Engineer: The target is an acylphosphatase from an unclassified Limosilactobacillus: MLNYHFHVYGRVQGVGFRGTVYYTATKLGLTGFVRNENDGSVYIEIQGSAKAMQKFSDQLDRGMTPYARISKIEKTSGQLTDYRAFTIEY

The starting nanobody, numbered sequentially along its chain, is: QVQLQESGGGLVQPGGSLRLSCAASGLIDSIPFMGWFRQAPGKEREFVAMIVFPIDFTDYADSVKGRFTISRDNGKNTVYLQMDSLKPEDTAVYYCAAYRLILDDDDHVKWYASWGQGTQVTVSS

Structure prediction before any mutation:
């Protein structure tokens, strides 16, 4: 079980990015949440097996969708948390 | 495999309204979300709006937020784009898109897009 916090910078708000993160994480069986930040970035807390996390991280590194333009990703380890599902926060 | 049919485009004066429709057929049970994109001549295709099934989460480009509304019918196979307060800069071909997440044989994650043929929206005096 891994827990990662991602801060994703670039053209990532208003491009369908949160919806794509939500669906990808859910299909991989990962839990946590995604939200827009006031500085224009997207914040992700995500938790699950190392195998699922690697698949999610690989997709994120590829830009998640062709319509987002990621300029920087900051990743840190987080504490295991009792998430029930993957959600979109506002 | 997924076929998308747009309708509702046309010519409208500034400040007017149009409602676009997109009907999906084929392997529709595997579609996690649908959306609208647009492309003006000489410009890149840009994101307009999306809706994520089944939670109906919606997202919009900043340029249309507050003026456009994406929705779906109760059957979930048709999405609508209500476009109000139209401006000349909204002139474009509007494309419906459906996105699917596909795991390949090695469990790699791939997003797959299906596109409609497009419908012209022209906002002119």
């Amino acid at each position: 079980m891994l827990n990662y916090h991602f801060h994703v910078y670039g053209r990532v708000q208003g491009v369908g990015f949160r919806g794509t993160v939500y669906y990808t994480a859910t299909k991989l069986g990962l839990t946590g949440f995604v939200r827009n930040e006031n500085d224009g970035s997207v914040y992700i807390e995500i938790q699950g097996s190392a195998k699922a996390m690697q698949k999610f991280s690989d997709q994120l590194d590829r830009g998640m969708t062709p319509y987002a333009r990621i300029s920087k990703i900051e990743k840190t380890s987080g504490q295991l948390t009792d998430y029930r599902a993957f959600t979109i926060e506002y | 495999q997924v076929q998308l049919q747009e309708s509702g485009g046309g010519l409208v004066q500034p400040g007017g309204s149009l409602r676009l429709s997109c009907a999906a057929s084929g392997l529709i049970d595997s579609i996690p979300f649908m959306g609208w994109f647009r492309q003006a001549p000489g410009k890149e295709r840009e994101f307009v709006a999306m809706i994520v099934f089944p939670i109906d989460f919606t997202d919009y480009a900043d340029s249309v937020k507050g003026r456009f509304t994406i929705s779906r019918d109760n059957g979930k196979n048709t999405v609508y784009l209500q476009m109000d307060s139209l401006k000349p800069e909204d002139t474009a071909v509007y494309y419906c898109a459906a996105y699917r997440l596909i795991l390949d044989d090695d469990d790699h994650v791939k997003w797959y897009a299906s596109w409609g043929q497009g419908t012209q929206v022209t906002v002119s005096s």

Analyst: All structures and outcomes here are computed predictions, with no lab measurement behind them.

Engineer: What is your verdict on I28V: a help, a hindrance or neither?

Analyst: Neither, by prediction. This CDR1 position makes no steady contact with the target as isoleucine or valine, so losing a methyl group probably matters little. The parent sequence keeps I28.

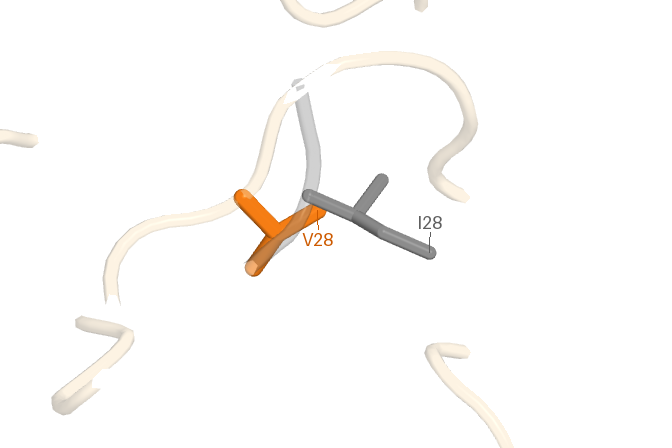
I28V, with no target residue near enough to draw; in the close-ups, old side chains are gray, new ones orange and target residues blue. Dashes in these pictures mark polar contacts in a single prediction; some don't hold up in repeat predictions, and the text doesn't count them.

Engineer: If the parent sequence acquires V52A, F57H and L101P, which way does binding move?

Analyst: Sharply downward in the prediction, with no reliable pose left. In the parent, V52 and F57 of CDR2 together cover the target's G19, Y22, R18 and I88, while L101 of CDR3 lies against its helix at Y23, T24 and K27. The substitutions remove hydrophobic bulk and constrain the CDR3 backbone, but their effects cannot be separated.

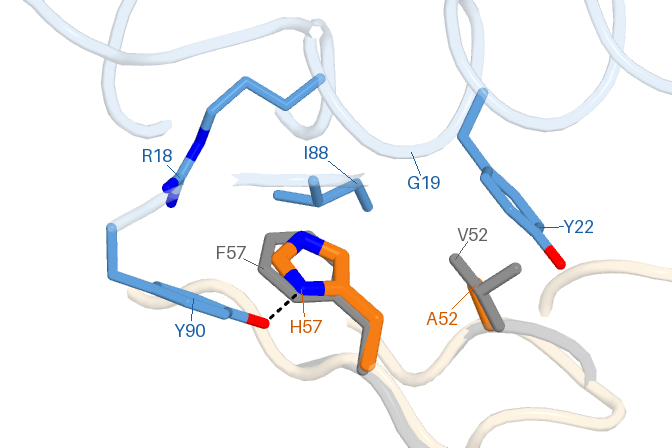
F57H and V52A, with target residues R18, G19, Y22, I88 and Y90.

Engineer: Characterise the effect of P32A, H108R and K110V together.

Analyst: Favourable: predicted binding improves, and this becomes the parent sequence. Alanine at CDR1 position 32 rests on the target's Y23, as proline does. Positions 108 and 110 in CDR3 have no steady contact before or after. The contacts do not explain the gain, and no single substitution can take the credit.

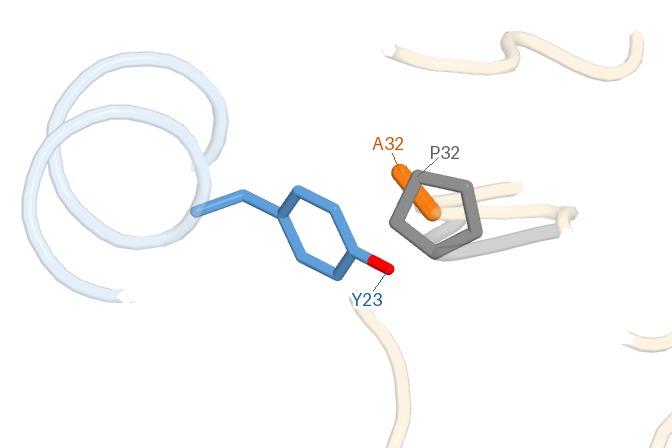
P32A, with target residue Y23.

Engineer: How does a variant with L101V, D107Y and W111T compare with the parent in affinity?

Analyst: It is predicted to fall short. Of leucine's three partners on the target helix, valine keeps only Y23. Tyrosine at 107 lies against the target's K51 and K55 but cannot form aspartate's salt bridge to K55. Threonine gives up tryptophan's contacts with target T20 and Y23, and only grazes Q59. Any of these CDR3 losses could contribute.

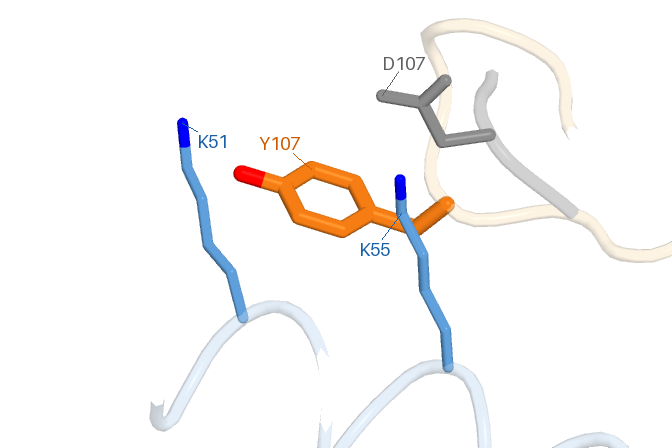
D107Y, with target residues K51 and K55.

Engineer: Would D107G alone bind weaker than the parent, or stronger?

Analyst: Weaker, the prediction says. Aspartate rests against the target's K55 and pairs with its positive charge, whereas glycine hardly reaches it. The lost attraction or a looser CDR3 could be responsible. D107 stays.

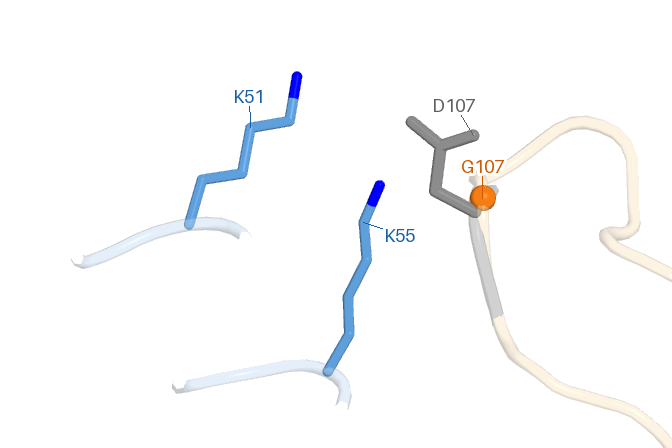
D107G, with target residues K51 and K55.

Engineer: Is P54S a help, a hindrance or neither?

Analyst: A predicted help, and it is carried forward. Proline at this CDR2 position has no steady contact, while serine brushes the target's Y22 and Y23. The binder's M50 also gains contact with target G19, so removing proline may let the loop settle better. The gain comes despite the binder's R108 now lying near the target's like-charged R62.

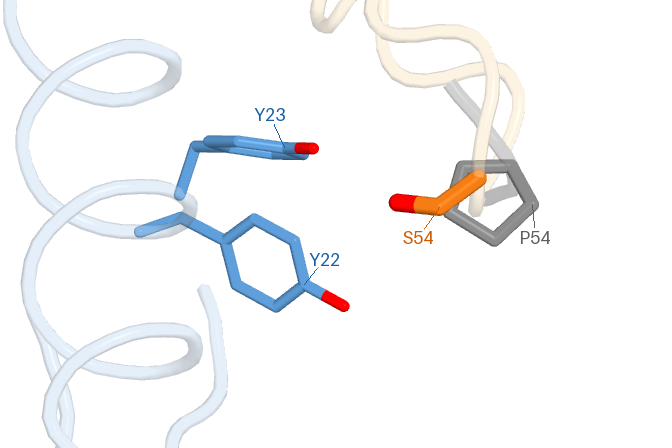
P54S, with target residues Y22 and Y23.

Engineer: Where does binding go with L101G, D107G and V109F?

Analyst: Downward, as modelled. Glycine at 101 keeps only a faint touch on the target's Y23, and position 107 makes little contact either way. Phenylalanine at 109 takes up leucine's former partners, Y23, T24 and K27, and keeps Q59, but loses valine's contact with target L28 and its backbone hydrogen bond to R62. The ring apparently cannot make up for the combined losses, even with a new hydrogen bond from the binder's W111 to the target's M64 backbone.

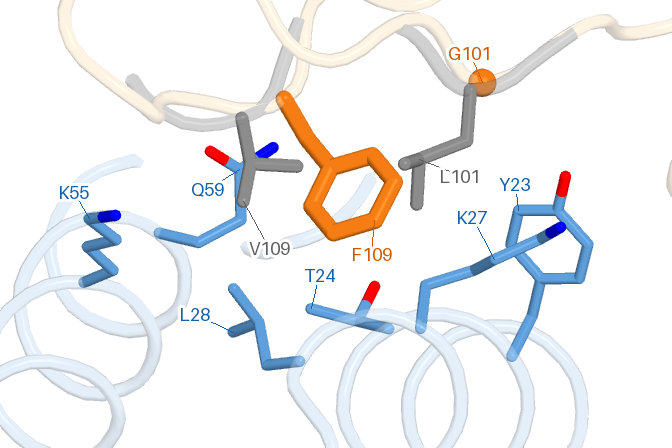
V109F and L101G, with target residues Y23, T24, K27, L28, K55 and Q59.

Engineer: What is the effect of Y99V, L101H and W111L?

Analyst: Strongly unfavourable for predicted binding. The binder's Y99 now hydrogen-bonds to the target's Y67, and valine loses that contact entirely. Histidine at 101 keeps target Y23 and K27 but not T24. Leucine at 111 only skims target T20, Q59 and M64, whereas tryptophan sits against T20 and Y23. Losing two large aromatics from CDR3 plausibly hurts, though neither is isolated here.

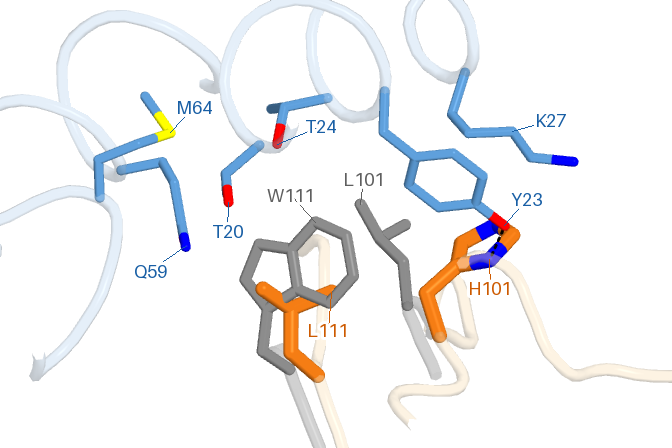
L101H and W111L, with target residues T20, Y23, T24, K27, Q59 and M64.

Engineer: How does A32Y with M50R and S54T compare with the parent?

Analyst: It falls far short in the prediction, and no dependable pose emerges. The parent's M50, in CDR2, lies on the target's G16 and G19. Glycines expose backbone that a flexible nonpolar side chain can cover, and arginine might bury a charge there. Tyrosine at 32 might also crowd the target's Y23, and threonine adds a branch at 54. The cause remains uncertain.

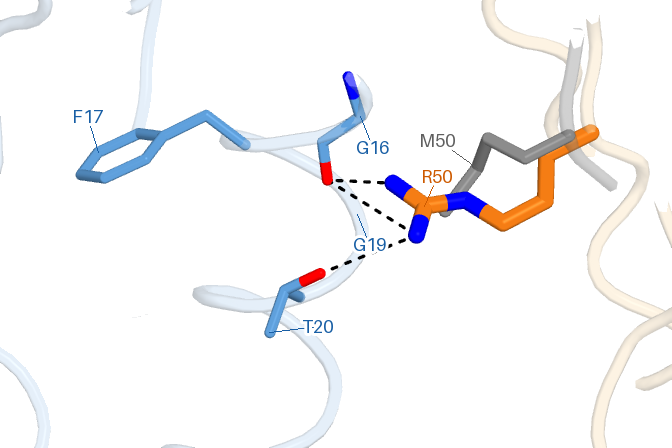
M50R, with target residues G16, F17, G19 and T20.

Engineer: Would V52F, D105S and D107Y make binding weaker or stronger?

Analyst: Roughly equal, as computed, so the parent stands. Phenylalanine at 52 keeps the target's G19 and trades Y22 for Y23. Serine at 105 grazes target K55, much as aspartate does, and tyrosine at 107 loses a faint contact with it. The binder's D59 gives up its salt bridge to target R18 but gains a hydrogen bond to the V15 backbone. Gains and losses may cancel.

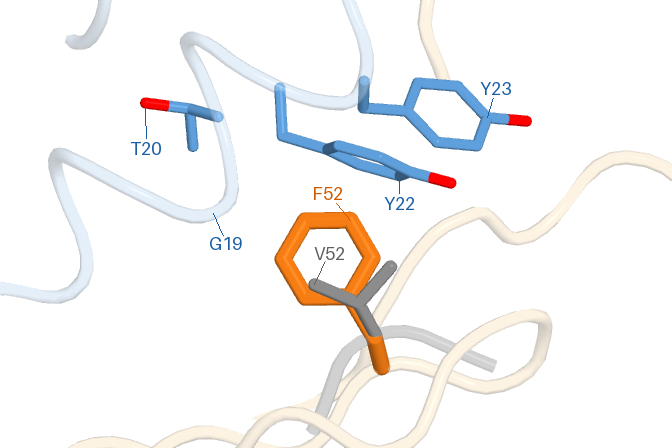
V52F, with target residues G19, T20, Y22 and Y23.

Engineer: What is your verdict on Y99L by itself?

Analyst: A large predicted hindrance. Leucine scarcely touches the target's Y67, in a loop, and has no hydroxyl for a hydrogen bond. Along with the earlier valine, this suggests that plain hydrophobicity cannot replace tyrosine's reach, ring and polar tip.

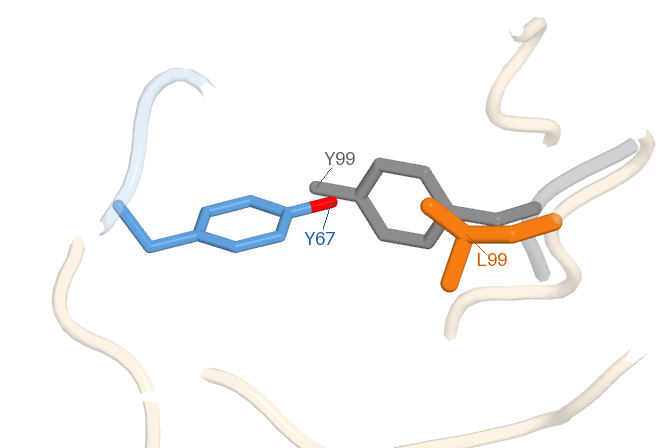
Y99L, with target residue Y67.

Engineer: If the parent acquires A32M, which way does binding move?

Analyst: Steeply downward, by prediction. Methionine still lies against the target's Y23, and the binder's F57 even gains target Y90, so lost contacts do not explain it. Since proline and alanine fit, while the tyrosine-containing variant also fares badly, I infer that there is room only for something small.

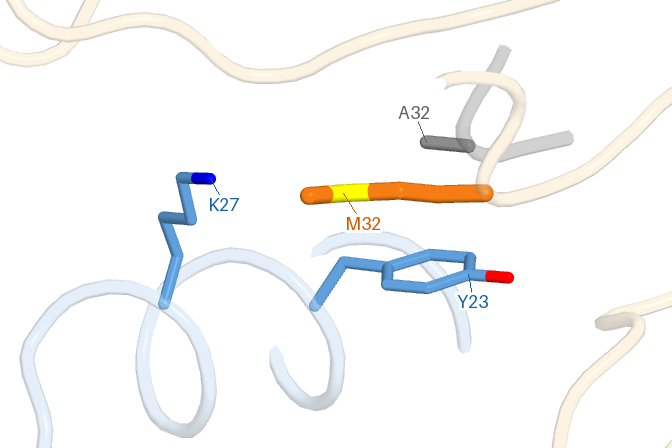
A32M, with target residues Y23 and K27.

Engineer: Characterise L101Y, D107Y and V109Q together.

Analyst: Very unfavourable: modelled binding suffers greatly. Tyrosine at 101 keeps the target's Y23 and K27 but loses T24, and tyrosine at 107 leans on K55. Glutamine at 109 keeps target L28 and Q59, exchanging the backbone hydrogen bond to R62 for one from its side chain to K55's backbone. A polar amide beside L28 may be costly, as may the ring at 101. D107Y also appears in a neutral variant, making it a less likely cause.

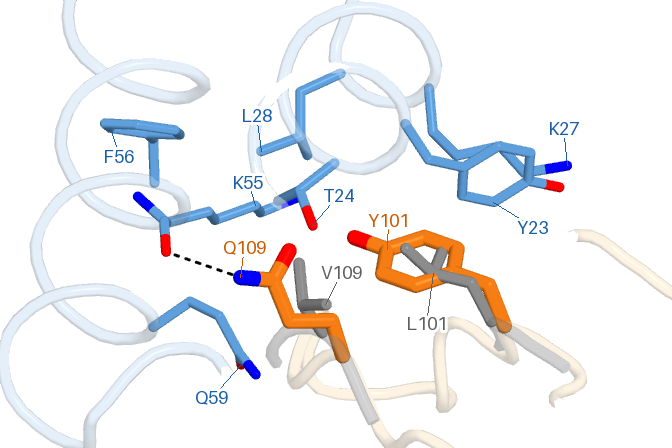
V109Q and L101Y, with target residues Y23, T24, K27, L28, K55, F56 and Q59.

Engineer: How does F57L compare with the parent in affinity?

Analyst: It is predicted to fall far below. Phenylalanine spans the target's helix, at R18 and G19, and its strand, at I88. Leucine keeps only I88. A flat ring suits both arginine's side chain and the exposed backbone at glycine, which probably explains why another hydrophobic residue is not enough.

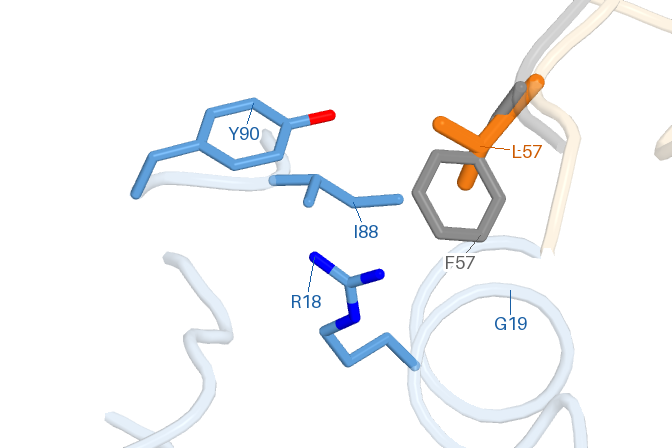
F57L, with target residues R18, G19, I88 and Y90.

Engineer: Would D107G be weaker or stronger now that the parent carries S54?

Analyst: Weaker again, as predicted. Here both aspartate and glycine only graze the target's K55, so direct contacts do not explain it. Longer-range attraction or glycine's flexibility might. Either way, D107 stays.

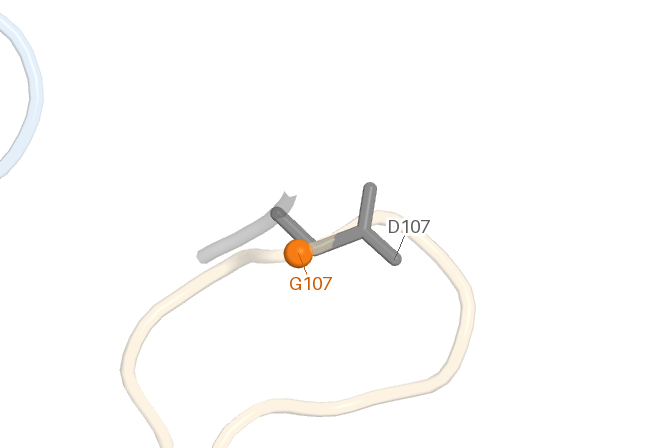
D107G, with no target residue near enough to draw.

Engineer: Is I55F a help, a hindrance or neither?

Analyst: A large hindrance in the prediction. Phenylalanine keeps isoleucine's contact with the target's Y22 and adds I88, but the binder's D59 no longer lies against target G16. The larger ring may push CDR2 out of position, so an extra contact need not mean a better fit.

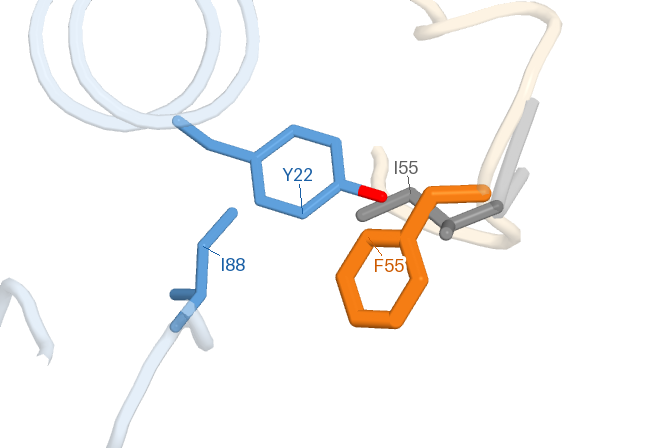
I55F, with target residues Y22 and I88.

Engineer: Where does binding go with V109L?

Analyst: Upward, as computed, and the substitution is kept. Leucine retains the target's L28 and Q59 and the backbone hydrogen bond to R62, and adds another to Q59. The binder's W111 gains target T65 and a hydrogen bond to the M64 backbone, while its F33 gains T20. A slightly longer nonpolar side chain seems to seat CDR3 better.

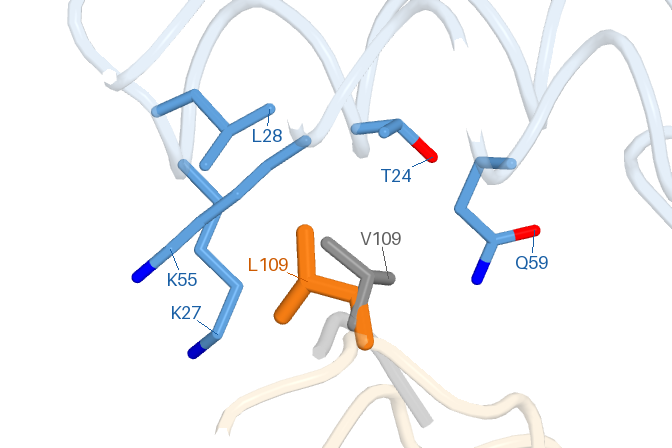
V109L, with target residues T24, K27, L28, K55 and Q59.

Engineer: Which design is best overall?

Analyst: The one carrying P32A, P54S, H108R, V109L and K110V. It has a confidently modelled interface and is predicted to bind far better than the start: QVQLQESGGGLVQPGGSLRLSCAASGLIDSIAFMGWFRQAPGKEREFVAMIVFSIDFTDYADSVKGRFTISRDNGKNTVYLQMDSLKPEDTAVYYCAAYRLILDDDDRLVWYASWGQGTQVTVSS

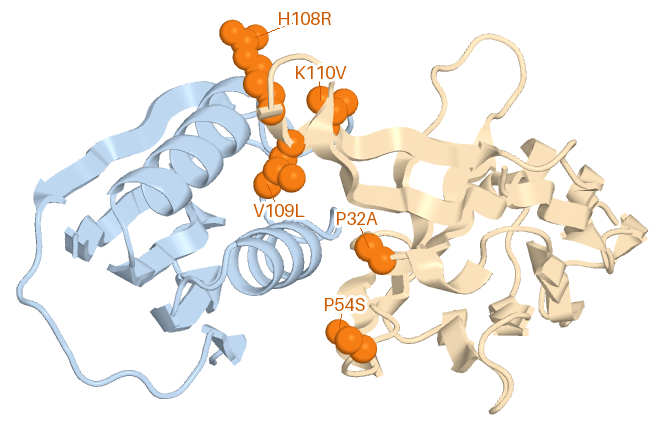
The final complex, with the target pale blue, the binder pale orange and side chains that differ from the start as orange spheres.

Engineer: What does this target want from a binder?

Analyst: The predictions favour close, mostly nonpolar cover of its glycine-rich G14 to G19 stretch and the helix face through Y23. On the binder, that means F47 and M50 over the glycines, an aromatic at 57 bridging target R18, G19 and I88, isoleucine at 55 against Y22, and a small residue at 32 against Y23. Serine is preferred to proline at 54.

In CDR3, they favour tyrosine at 99 for the target's Y67 and leucine at 109 for L28 and Q59. L101 and W111 also look worth keeping, though they change only in combinations. The binder's D59, E44 and D107 form salt bridges with target R18, R69 and K55, although a variant lacking the R18 and K55 pairings holds level.

The predictions argue against extra bulk at 32 or 55, aliphatic replacements at 57 or 99, and glycine at 107.